# Heavy-chain and light-chain contacts on FeoA: an antibody Fv, mutant by mutant

Target, FeoA from *Candidatus* Koribacter versatilis: MAAKAAARKPGVSLDRVPNHTEIEIVALPNDVEHVKMLGQLGIREEERAHVRAIAPMGGPILLEIGGSAVAIARGVAKRIRVRVV

Starting antibody Fv, heavy-chain then light-chain variable domain, each numbered sequentially from its own first residue: VH: QVQLVQSGAEVKETGESLNISCKVSGNIFTKSTISWVRQMPGNGLEWMGRIDPANSVTNYRPSFQGHVTISADKSTSTAYLQWRSLKASDTAMYYCARSQKLYAPGYPSNLALEIWGQGTMVTVSS VL: EIVMTQSPLTLPVTPGAPASISCRSSQSLLNILGLNDLDWYLQKPGQSPQLLIYLASIRLSGVPDRFSGSGSGTDFTLKISRVEAEDVGVYYCMQNYDGVDFGQGTRLEIK

In silico complex, binder last:
Amino acid sequence: MAAKAAARKPGVSLDRVPNHTEIEIVALPNDVEHVKMLGQLGIREEERAHVRAIAPMGGPILLEIGGSAVAIARGVAKRIRVRVV
Amino acid sequence: QVQLVQSGAEVKETGESLNISCKVSGNIFTKSTISWVRQMPGNGLEWMGRIDPANSVTNYRPSFQGHVTISADKSTSTAYLQWRSLKASDTAMYYCARSQKLYAPGYPSNLALEIWGQGTMVTVSS
Amino acid sequence: EIVMTQSPLTLPVTPGAPASISCRSSQSLLNILGLNDLDWYLQKPGQSPQLLIYLASIRLSGVPDRFSGSGSGTDFTLKISRVEAEDVGVYYCMQNYDGVDFGQGTRLEIK
């Protein structure tokens, strides 16, 4: 059944996107608490964002959304699917 | 495209009041933190304090606390630096600078001073 | 208040040669997110300061790749791999961890 659910392109995980890259959010972690928390930071499906910086040594990824920056831990970024625009 | 445009040069006397301004273009004022930075003639940069225009919360370097007031007007996207009584030692170039807010759960902060105004020269004579 | 100490205070450089500027803080600038709240600015003669590097090592978009920042905790370095005439000015480090403090500046000169 999993093969049928993958009819659309799944994108890549946010932690693999180079800095200075425009992206669109494709999918969020599959639990209500994370979806709500990410949404409060402006991270929602179909939202456009800019990967502003990737901190070295496993540090956070800085996304620019709507004029503000959001720091996203690498563990969370691995579970966010995006499309390069 | 964000620009910070400061009010013009001022020539004042000791004891006078002064209000200089920093207008932020674009629709990003409440998503910014605005700092004021002093540069005395022939000297380095000195951070004076900052304001978050969204909530009017200020932070001052202790040496400037009580000597200057930092404020913001959201309706005009303008930050202000104000003296009630100027001293000759206030002769300096004054810059405003914008930081983008950085949101992280449990640790909100500001990024660097990315965009700077052109400076306002203030000359105070006795 | 965090004391920021730069060295050298004056740095004469032959065009095309590398340059290195040190910045030391009186306490660690590594925050809970694992980021070093240390930034580098250049003030060219007669101009406003401009941001070069933030969070110790992240180059601002549009800054030439001959500029690089490194370090962590209390010791930080700005490097210019090949100095050009347009790089003349005063370089400042700045901490943004607890309040804001600038270093005293390093004047880069062409000799």

The structures and effects described here were computed by a structure prediction model, not measured, and real binding may differ.

## Heavy-chain CDR1, the CDR3 tip and the light-chain framework

The first mutant carried two heavy-chain substitutions, Lys31Met in CDR1 and Leu102Met in CDR3, and the pair was predicted to impair binding severely. In the starting design, the Lys31 side chain hydrogen-bonded to the backbone of the target's Gly66 and packed against Gly66 and Gly67. Leu102 packed against the target's Ala69, Val70 and Ala71. The model found no reliable placement for the mutant, so its new contacts cannot be read. Methionine cannot replace lysine's charged hydrogen bond, which may be part of the reason, but the two changes were not separated. The starting design stayed as the reference.

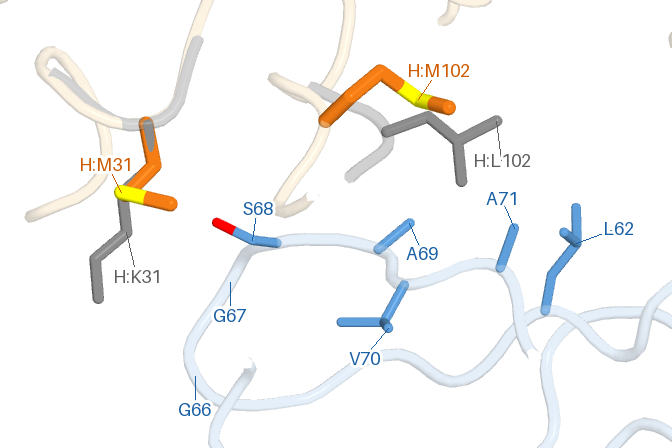
Heavy-chain Lys31Met and Leu102Met laid onto the earlier pose, near target residues Gly66 to Ala71, with the old side chains gray, the new ones orange and the target's residues blue. Each close-up shows one of several predicted models, with close polar atoms joined by dashes; the text goes by what most predictions agree on, which may be fewer bonds.

The next mutant combined heavy-chain Val57Asp in CDR2, heavy-chain Tyr103Arg in CDR3 and light-chain Tyr54Phe in the framework. Together they were predicted to be clearly advantageous. Heavy-chain Tyr103 had packed on the target's Ser68, while its backbone hydrogen-bonded with Ala69 and Ala71. Arg103 kept those backbone bonds, and its side chain now hydrogen-bonded to the backbone of Leu41 and packed on that residue. Light-chain Tyr54 had hydrogen-bonded to the target's Arg52; Phe54 packed on Ala53 instead. Position 57 had no steady target contact before or after, and heavy-chain Lys31 lost its packing on Gly67. The longer, charged arginine probably helped by reaching Leu41, though nothing isolated it from its companions. All three substitutions entered the reference.

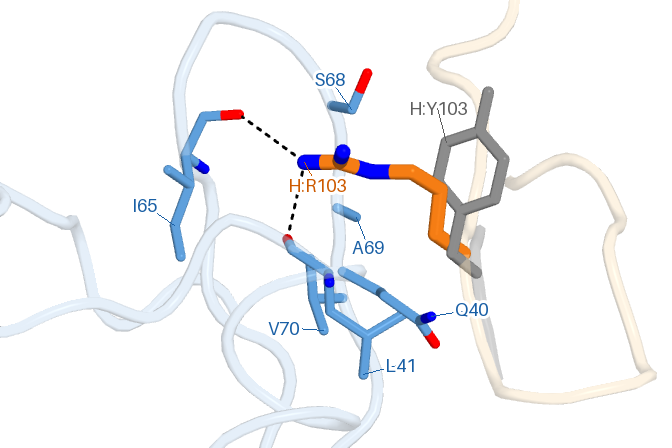
Heavy-chain Tyr103Arg beside target residues Gln40, Leu41, Ser68, Ala69 and Val70.

## Heavy-chain CDR3 and light-chain CDR2

Heavy-chain Gln100Arg and light-chain Ile58Glu were tried next, and the modelled interaction became weaker. In the reference, Gln100 hydrogen-bonded to the target's Arg52 and Glu64 and to the backbone of Gly67, and it packed along Glu64, Gly67, Ser68 and Ala69. Arg100 formed a salt bridge with Glu64 but packed only on Gly67. Light-chain Ile58 had packed on Ala53; Glu58 packed on Ile54 and formed a salt bridge with Arg52. At the same time, heavy-chain Glu114 lost its own salt bridge with Arg52, and Arg103 lost its bond to the Leu41 backbone. The likely problem is that the new charge pairs replaced existing contacts rather than adding to them. The reference was unchanged.

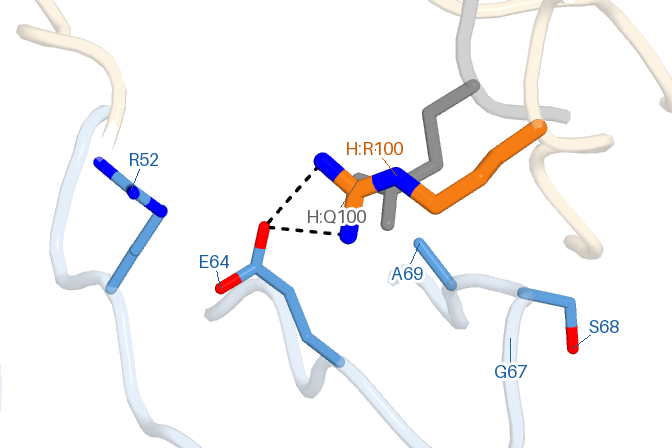
Heavy-chain Gln100Arg beside target residues Arg52, Glu64, Gly67, Ser68 and Ala69.

Another mutant joined heavy-chain Lys101Tyr and Arg103Met, both in CDR3, with light-chain Leu55Ile in CDR2. This set was predicted to be highly damaging. Lys101 had been hydrogen-bonded with Ala69, backbone to backbone. Arg103 held Leu41 through its side chain and Ala69 and Ala71 through its backbone, while Leu55 made only slight contact with Leu62. The mutant's pose was too uncertain to show what replaced these contacts. Methionine cannot make arginine's polar contact, a plausible contribution to the loss, but the three effects remain tangled. The reference was kept.

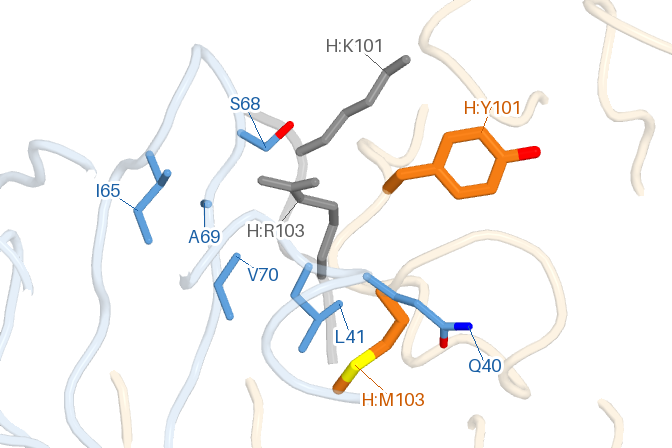
Heavy-chain Lys101Tyr and Arg103Met beside target residues Gln40, Leu41, Ser68, Ala69 and Val70.

Three tyrosines came together in the following mutant: heavy-chain Leu111Tyr and Glu114Tyr in CDR3, and light-chain Ile58Tyr in CDR2. Binding was predicted to be greatly impaired. Glu114 had formed a salt bridge with the target's Arg52, Ile58 had packed on Ala53, and Leu111 had lightly touched Arg52, Leu62 and Ala69. No dependable pose emerged for the mutant. A neutral tyrosine cannot supply glutamate's charge to Arg52, which may explain some of the damage. The reference again stood.

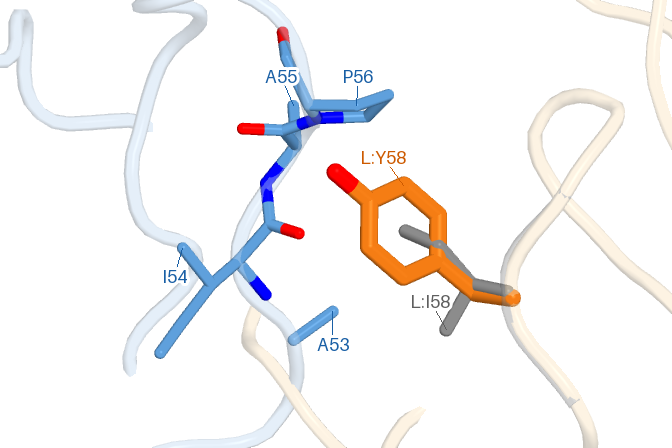
Light-chain Ile58Tyr laid onto the earlier pose, near target residues Ala53, Ile54, Ala55 and Pro56.

Heavy-chain Arg98Leu and Arg103Leu, both in CDR3, formed the next pair, which was predicted to impair binding. Arg98 had only a slight contact with Gly67, and Leu98 had no steady one. Leu103 kept the backbone hydrogen bonds with Ala69 and Ala71 and packed on Ser68 and Val70, but the side-chain contacts with Leu41 were gone. The extra packing apparently did not compensate for arginine's lost polar contact, although Arg98Leu may also have mattered. Neither substitution was carried forward.

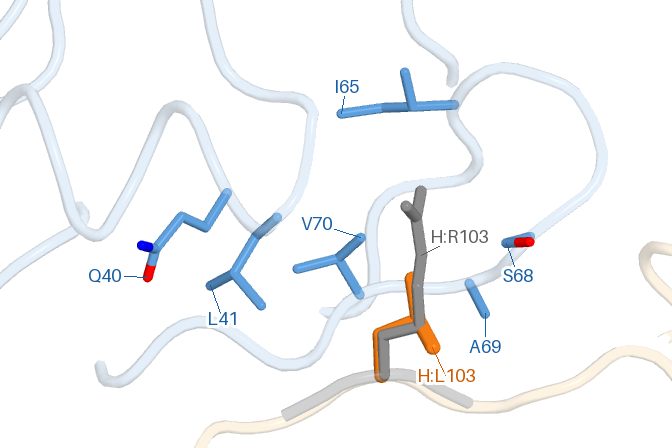
Heavy-chain Arg103Leu beside target residues Gln40, Leu41, Ser68, Ala69 and Val70.

With heavy-chain Lys101Val and Leu111Lys and light-chain Leu35Met in CDR1, the modelled interaction became much weaker. Lys101 had contributed its backbone hydrogen bond with Ala69, Leu111 had grazed Arg52, Leu62 and Ala69, and light-chain Leu35 had packed on the target's Pro60. The mutant's own contacts could not be resolved with confidence. Leu111Lys brought a positive charge close to Arg52, which was probably unfavourable, but its share of the loss is unknown. The reference did not change.

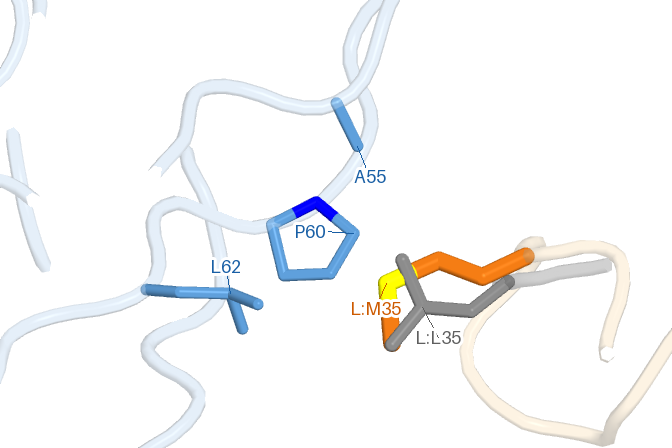
Light-chain Leu35Met laid onto the earlier pose, near target residues Ala55, Pro60 and Leu62.

Heavy-chain Glu114Arg was then paired with light-chain Ile58Leu, and the mutant was predicted to be damaging. Arg114 had no steady target contact, so the salt bridge with Arg52 was lost. Leu58 kept Ala53 and also packed on Ala55, Pro60 and Leu62. The whole pose shifted: light-chain Leu35 gained Ala71 and Ala73, and Phe54 gained Leu62, but heavy-chain Lys31 lost its contacts with Gly66 and Gln100 lost its bond to Arg52. Repulsion between Arg114 and the target's Arg52 is a likely cause, outweighing the added light-chain packing. The reference remained in place.

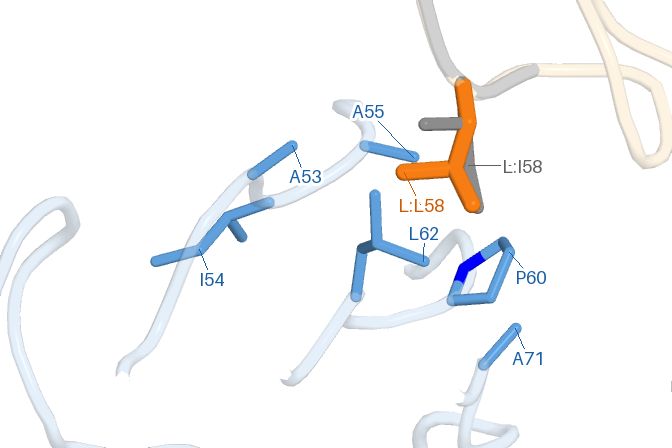
Light-chain Ile58Leu, with the old binder laid onto the new pose, near target residues Ala53, Ala55, Pro60, Leu62 and Ala71.

## The middle of heavy-chain CDR3

Two conservative substitutions followed, heavy-chain Lys101Arg and light-chain Leu60Ile in CDR2, yet they were predicted to impair binding severely. Lys101 had bonded to Ala69 through its backbone alone, and Leu60 had lightly touched Arg52. The model offered no trustworthy pose, and the earlier contacts do not explain so large a loss. Both changes were dropped.

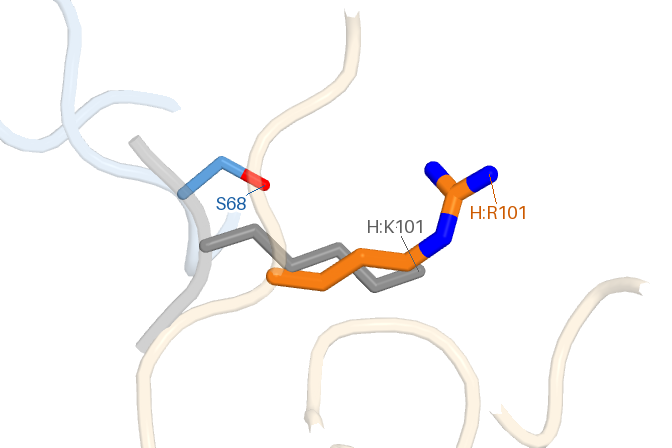
Heavy-chain Lys101Arg laid onto the earlier pose, near target residue Ser68.

Heavy-chain Lys101Tyr returned in a mutant with heavy-chain Arg103Lys and light-chain Ser61Gly in CDR2. The set was predicted to be strongly damaging. It put at risk the backbone bond at 101, Arg103's contacts with Leu41, Ala69 and Ala71, and a slight touch between Ser61 and the target's His20. What took their place could not be determined. Lysine retains arginine's positive charge, so loss of charge at 103 cannot be the explanation, and the contacts do not settle which change did the harm. The reference was retained.

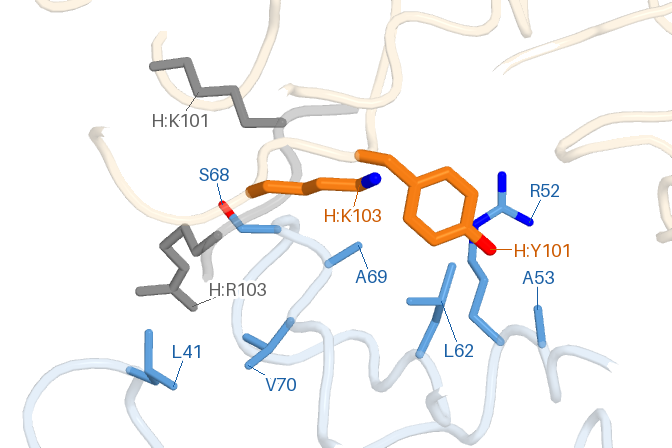
Heavy-chain Lys101Tyr and Arg103Lys laid onto the earlier pose, near target residues Leu41, Ser68, Ala69 and Val70.

Heavy-chain Gln100Arg also reappeared, now with heavy-chain Pro105Asp in CDR3 and light-chain Leu60Trp. Binding was predicted to be impaired by a large margin. Gln100 had its network with Arg52, Glu64 and Gly67, Pro105 had packed on the target's Met37 and Leu41, and Leu60 had only brushed Arg52. The mutant's pose was unreliable. Charged aspartate is a poor match for hydrophobic Met37 and Leu41, a probable but unisolated factor. The reference carried on unaltered.

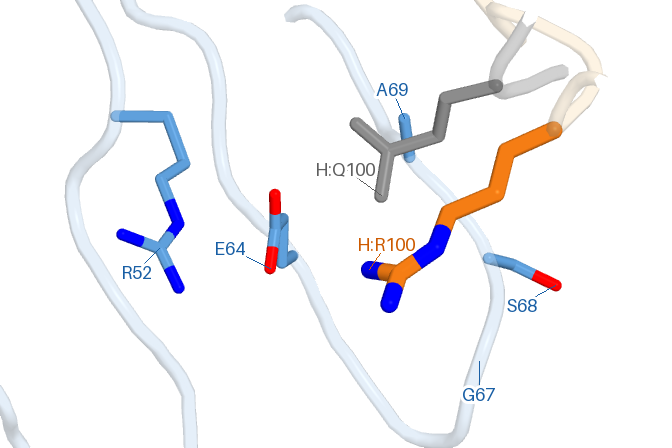
Heavy-chain Gln100Arg beside target residues Arg52, Glu64, Gly67, Ser68 and Ala69.

The next mutant changed three heavy-chain CDR3 residues, Leu102Ile, Arg103Glu and Pro105Ser, and the modelled interaction became far weaker. Leu102 had packed on Ala69, Val70 and Ala71, Arg103 had engaged Leu41, and Pro105 had covered Met37 and Leu41. No firm pose was available to show the new arrangement. Serine is smaller and more polar than proline, so it probably suited the hydrophobic pair less well, but the other two changes could have contributed. None was kept.

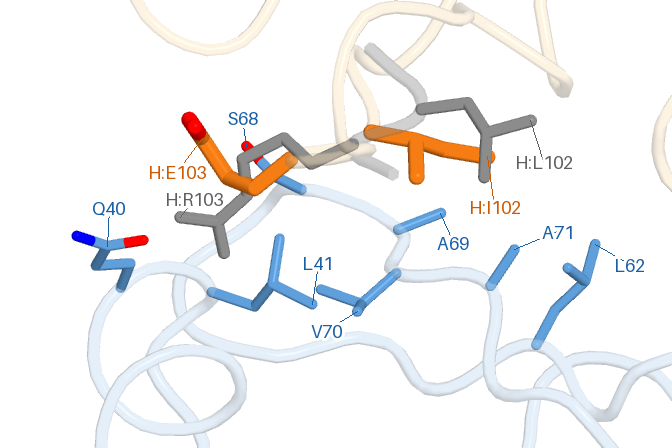
Heavy-chain Leu102Ile and Arg103Glu laid onto the earlier pose, near target residues Gln40, Leu41, Ala69, Val70 and Ala71.

Heavy-chain Gln100Leu and Pro105Tyr were tested as a pair and predicted to be highly damaging. They replaced the glutamine that bonded to Arg52, Glu64 and the Gly67 backbone, and the proline that packed on Met37 and Leu41. The resulting contacts remained unclear. A leucine side chain cannot hydrogen-bond, so the loss of Gln100's polar network is a likely contributor, with the effect of Pro105Tyr left open. The reference held.

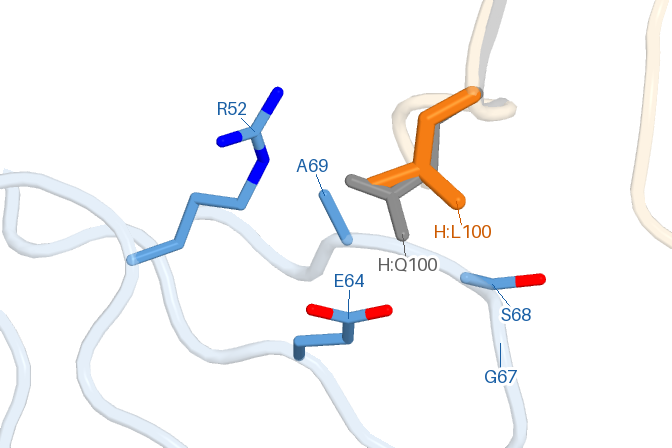
Heavy-chain Gln100Leu laid onto the earlier pose, near target residues Arg52, Glu64, Gly67, Ser68 and Ala69.

Heavy-chain Thr58Ser in CDR2 was combined with Gln100His and Arg103Tyr in CDR3, the last restoring the starting residue. The mutant was predicted to bind much more weakly. Thr58 had no steady target contact, whereas Gln100 and Arg103 had their established polar contacts. The model did not place the mutant convincingly. Histidine can also hydrogen-bond, so polarity alone does not explain the result, and the contributions cannot be divided. The reference stayed the same.

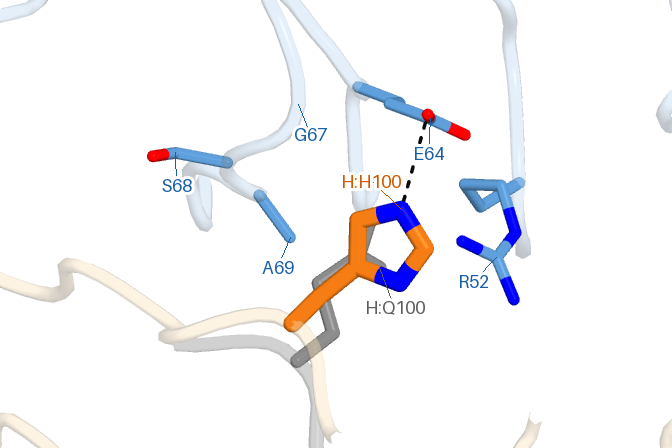
Heavy-chain Gln100His beside target residues Arg52, Glu64, Gly67, Ser68 and Ala69.

## The light-chain framework and the target's Met37–Leu41 helical surface

Heavy-chain Pro108Thr in CDR3 and light-chain Phe54Tyr in the framework made up the following mutant, which was predicted to improve binding greatly. Position 108 had no steady target contact before or after. Light-chain Phe54 had packed on Ala53; Tyr54 regained the hydrogen bond to Arg52 seen in the starting design. Elsewhere, heavy-chain Leu102 lost its packing on Ala71, and Arg103 lost its bond to the Leu41 backbone. Tyrosine's polar hydroxyl group probably helped at Arg52, but the contribution of Pro108Thr is unknown. Both substitutions joined Asp57 and Arg103 in the new reference.

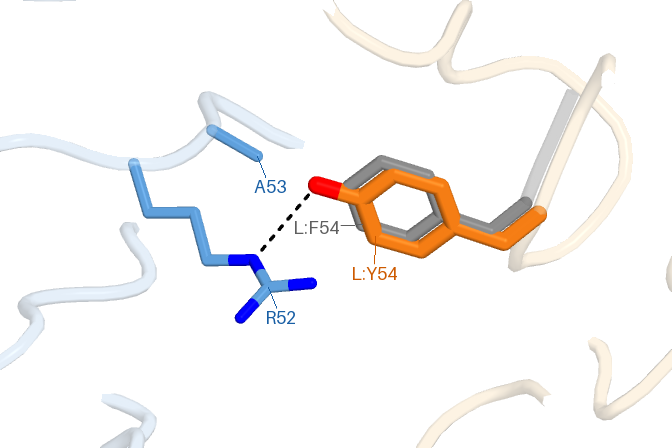
Light-chain Phe54Tyr beside target residues Arg52 and Ala53.

Heavy-chain Pro105Ala was next combined with light-chain Leu33Phe in CDR1 and Leu55Ser in CDR2, and the mutant was predicted to be severely damaging. Ala105 still packed on Met37 but lost Leu41. Phe33 kept a slight contact with Pro60 but not with Ala71, and Ser55 lost the slight touch on Leu62. Heavy-chain Leu102 did regain Ala71. Reduced hydrophobic contact, notably from the smaller Ala105, is a plausible reason, though these modest changes hardly account for the full loss. The reference was not replaced.

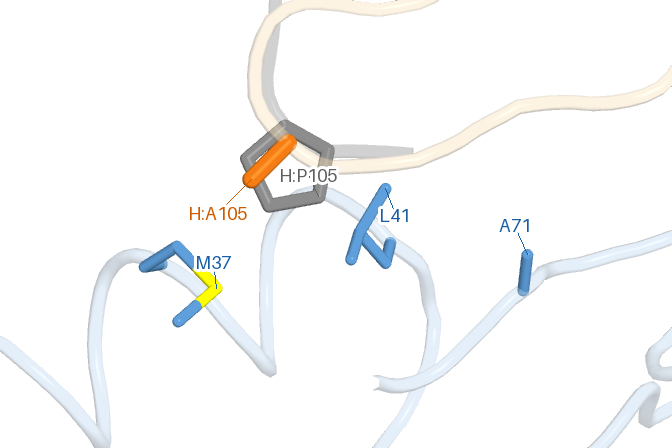
Heavy-chain Pro105Ala beside target residues Met37, Leu41 and Ala71.

The best predicted design was therefore the Pro108Thr and Phe54Tyr mutant, modelled as much stronger than the starting design. It differs from the start by heavy-chain Val57Asp, Tyr103Arg and Pro108Thr; light-chain position 54 is tyrosine again.

Best predicted design, heavy-chain then light-chain: VH: QVQLVQSGAEVKETGESLNISCKVSGNIFTKSTISWVRQMPGNGLEWMGRIDPANSDTNYRPSFQGHVTISADKSTSTAYLQWRSLKASDTAMYYCARSQKLRAPGYTSNLALEIWGQGTMVTVSS VL: EIVMTQSPLTLPVTPGAPASISCRSSQSLLNILGLNDLDWYLQKPGQSPQLLIYLASIRLSGVPDRFSGSGSGTDFTLKISRVEAEDVGVYYCMQNYDGVDFGQGTRLEIK

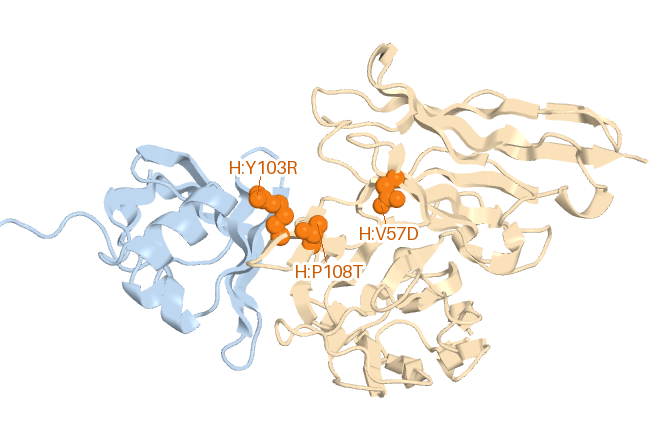
The whole final complex, with the target pale blue, the binder pale orange and the side chains that differ from the start as orange spheres.

## What this target wants from a binder

The predictions favor a heavy-chain CDR3 that lies along the target's Ser68–Ala71 strand, with polar and charged side chains serving Arg52 and Glu64 beside it. At heavy-chain 100, glutamine appears the best choice tried: it bonds to Arg52, Glu64 and the Gly67 backbone, and every mutant with arginine, leucine or histidine there fared worse. Arg52 also favors an acid at heavy-chain 114 and a tyrosine at light-chain 54. Placing positive charge near it looks risky.

Heavy-chain 103 favors arginine, whose side chain bonds to the Gln40 backbone and packs on Leu41 in the best design. Lysine, glutamate, methionine, leucine and tyrosine all appeared in weaker mutants, always with companions. Lysine at 101 is best left alone, although its backbone contact does not explain why.

Hydrophobic side chains suit the remaining patches: proline at heavy-chain 105 against Met37 and Leu41, leucine at heavy-chain 102 against Ala69, and light-chain Leu35 and Ile58 against Pro60 and Ala53. Lysine at heavy-chain 31 suits the Gly66–Gly67 loop. Because most substitutions were tested together, these are preferences, not proven rules. Heavy-chain Asp57 and Thr108 came with the gains but touch nothing steadily, so their value remains open.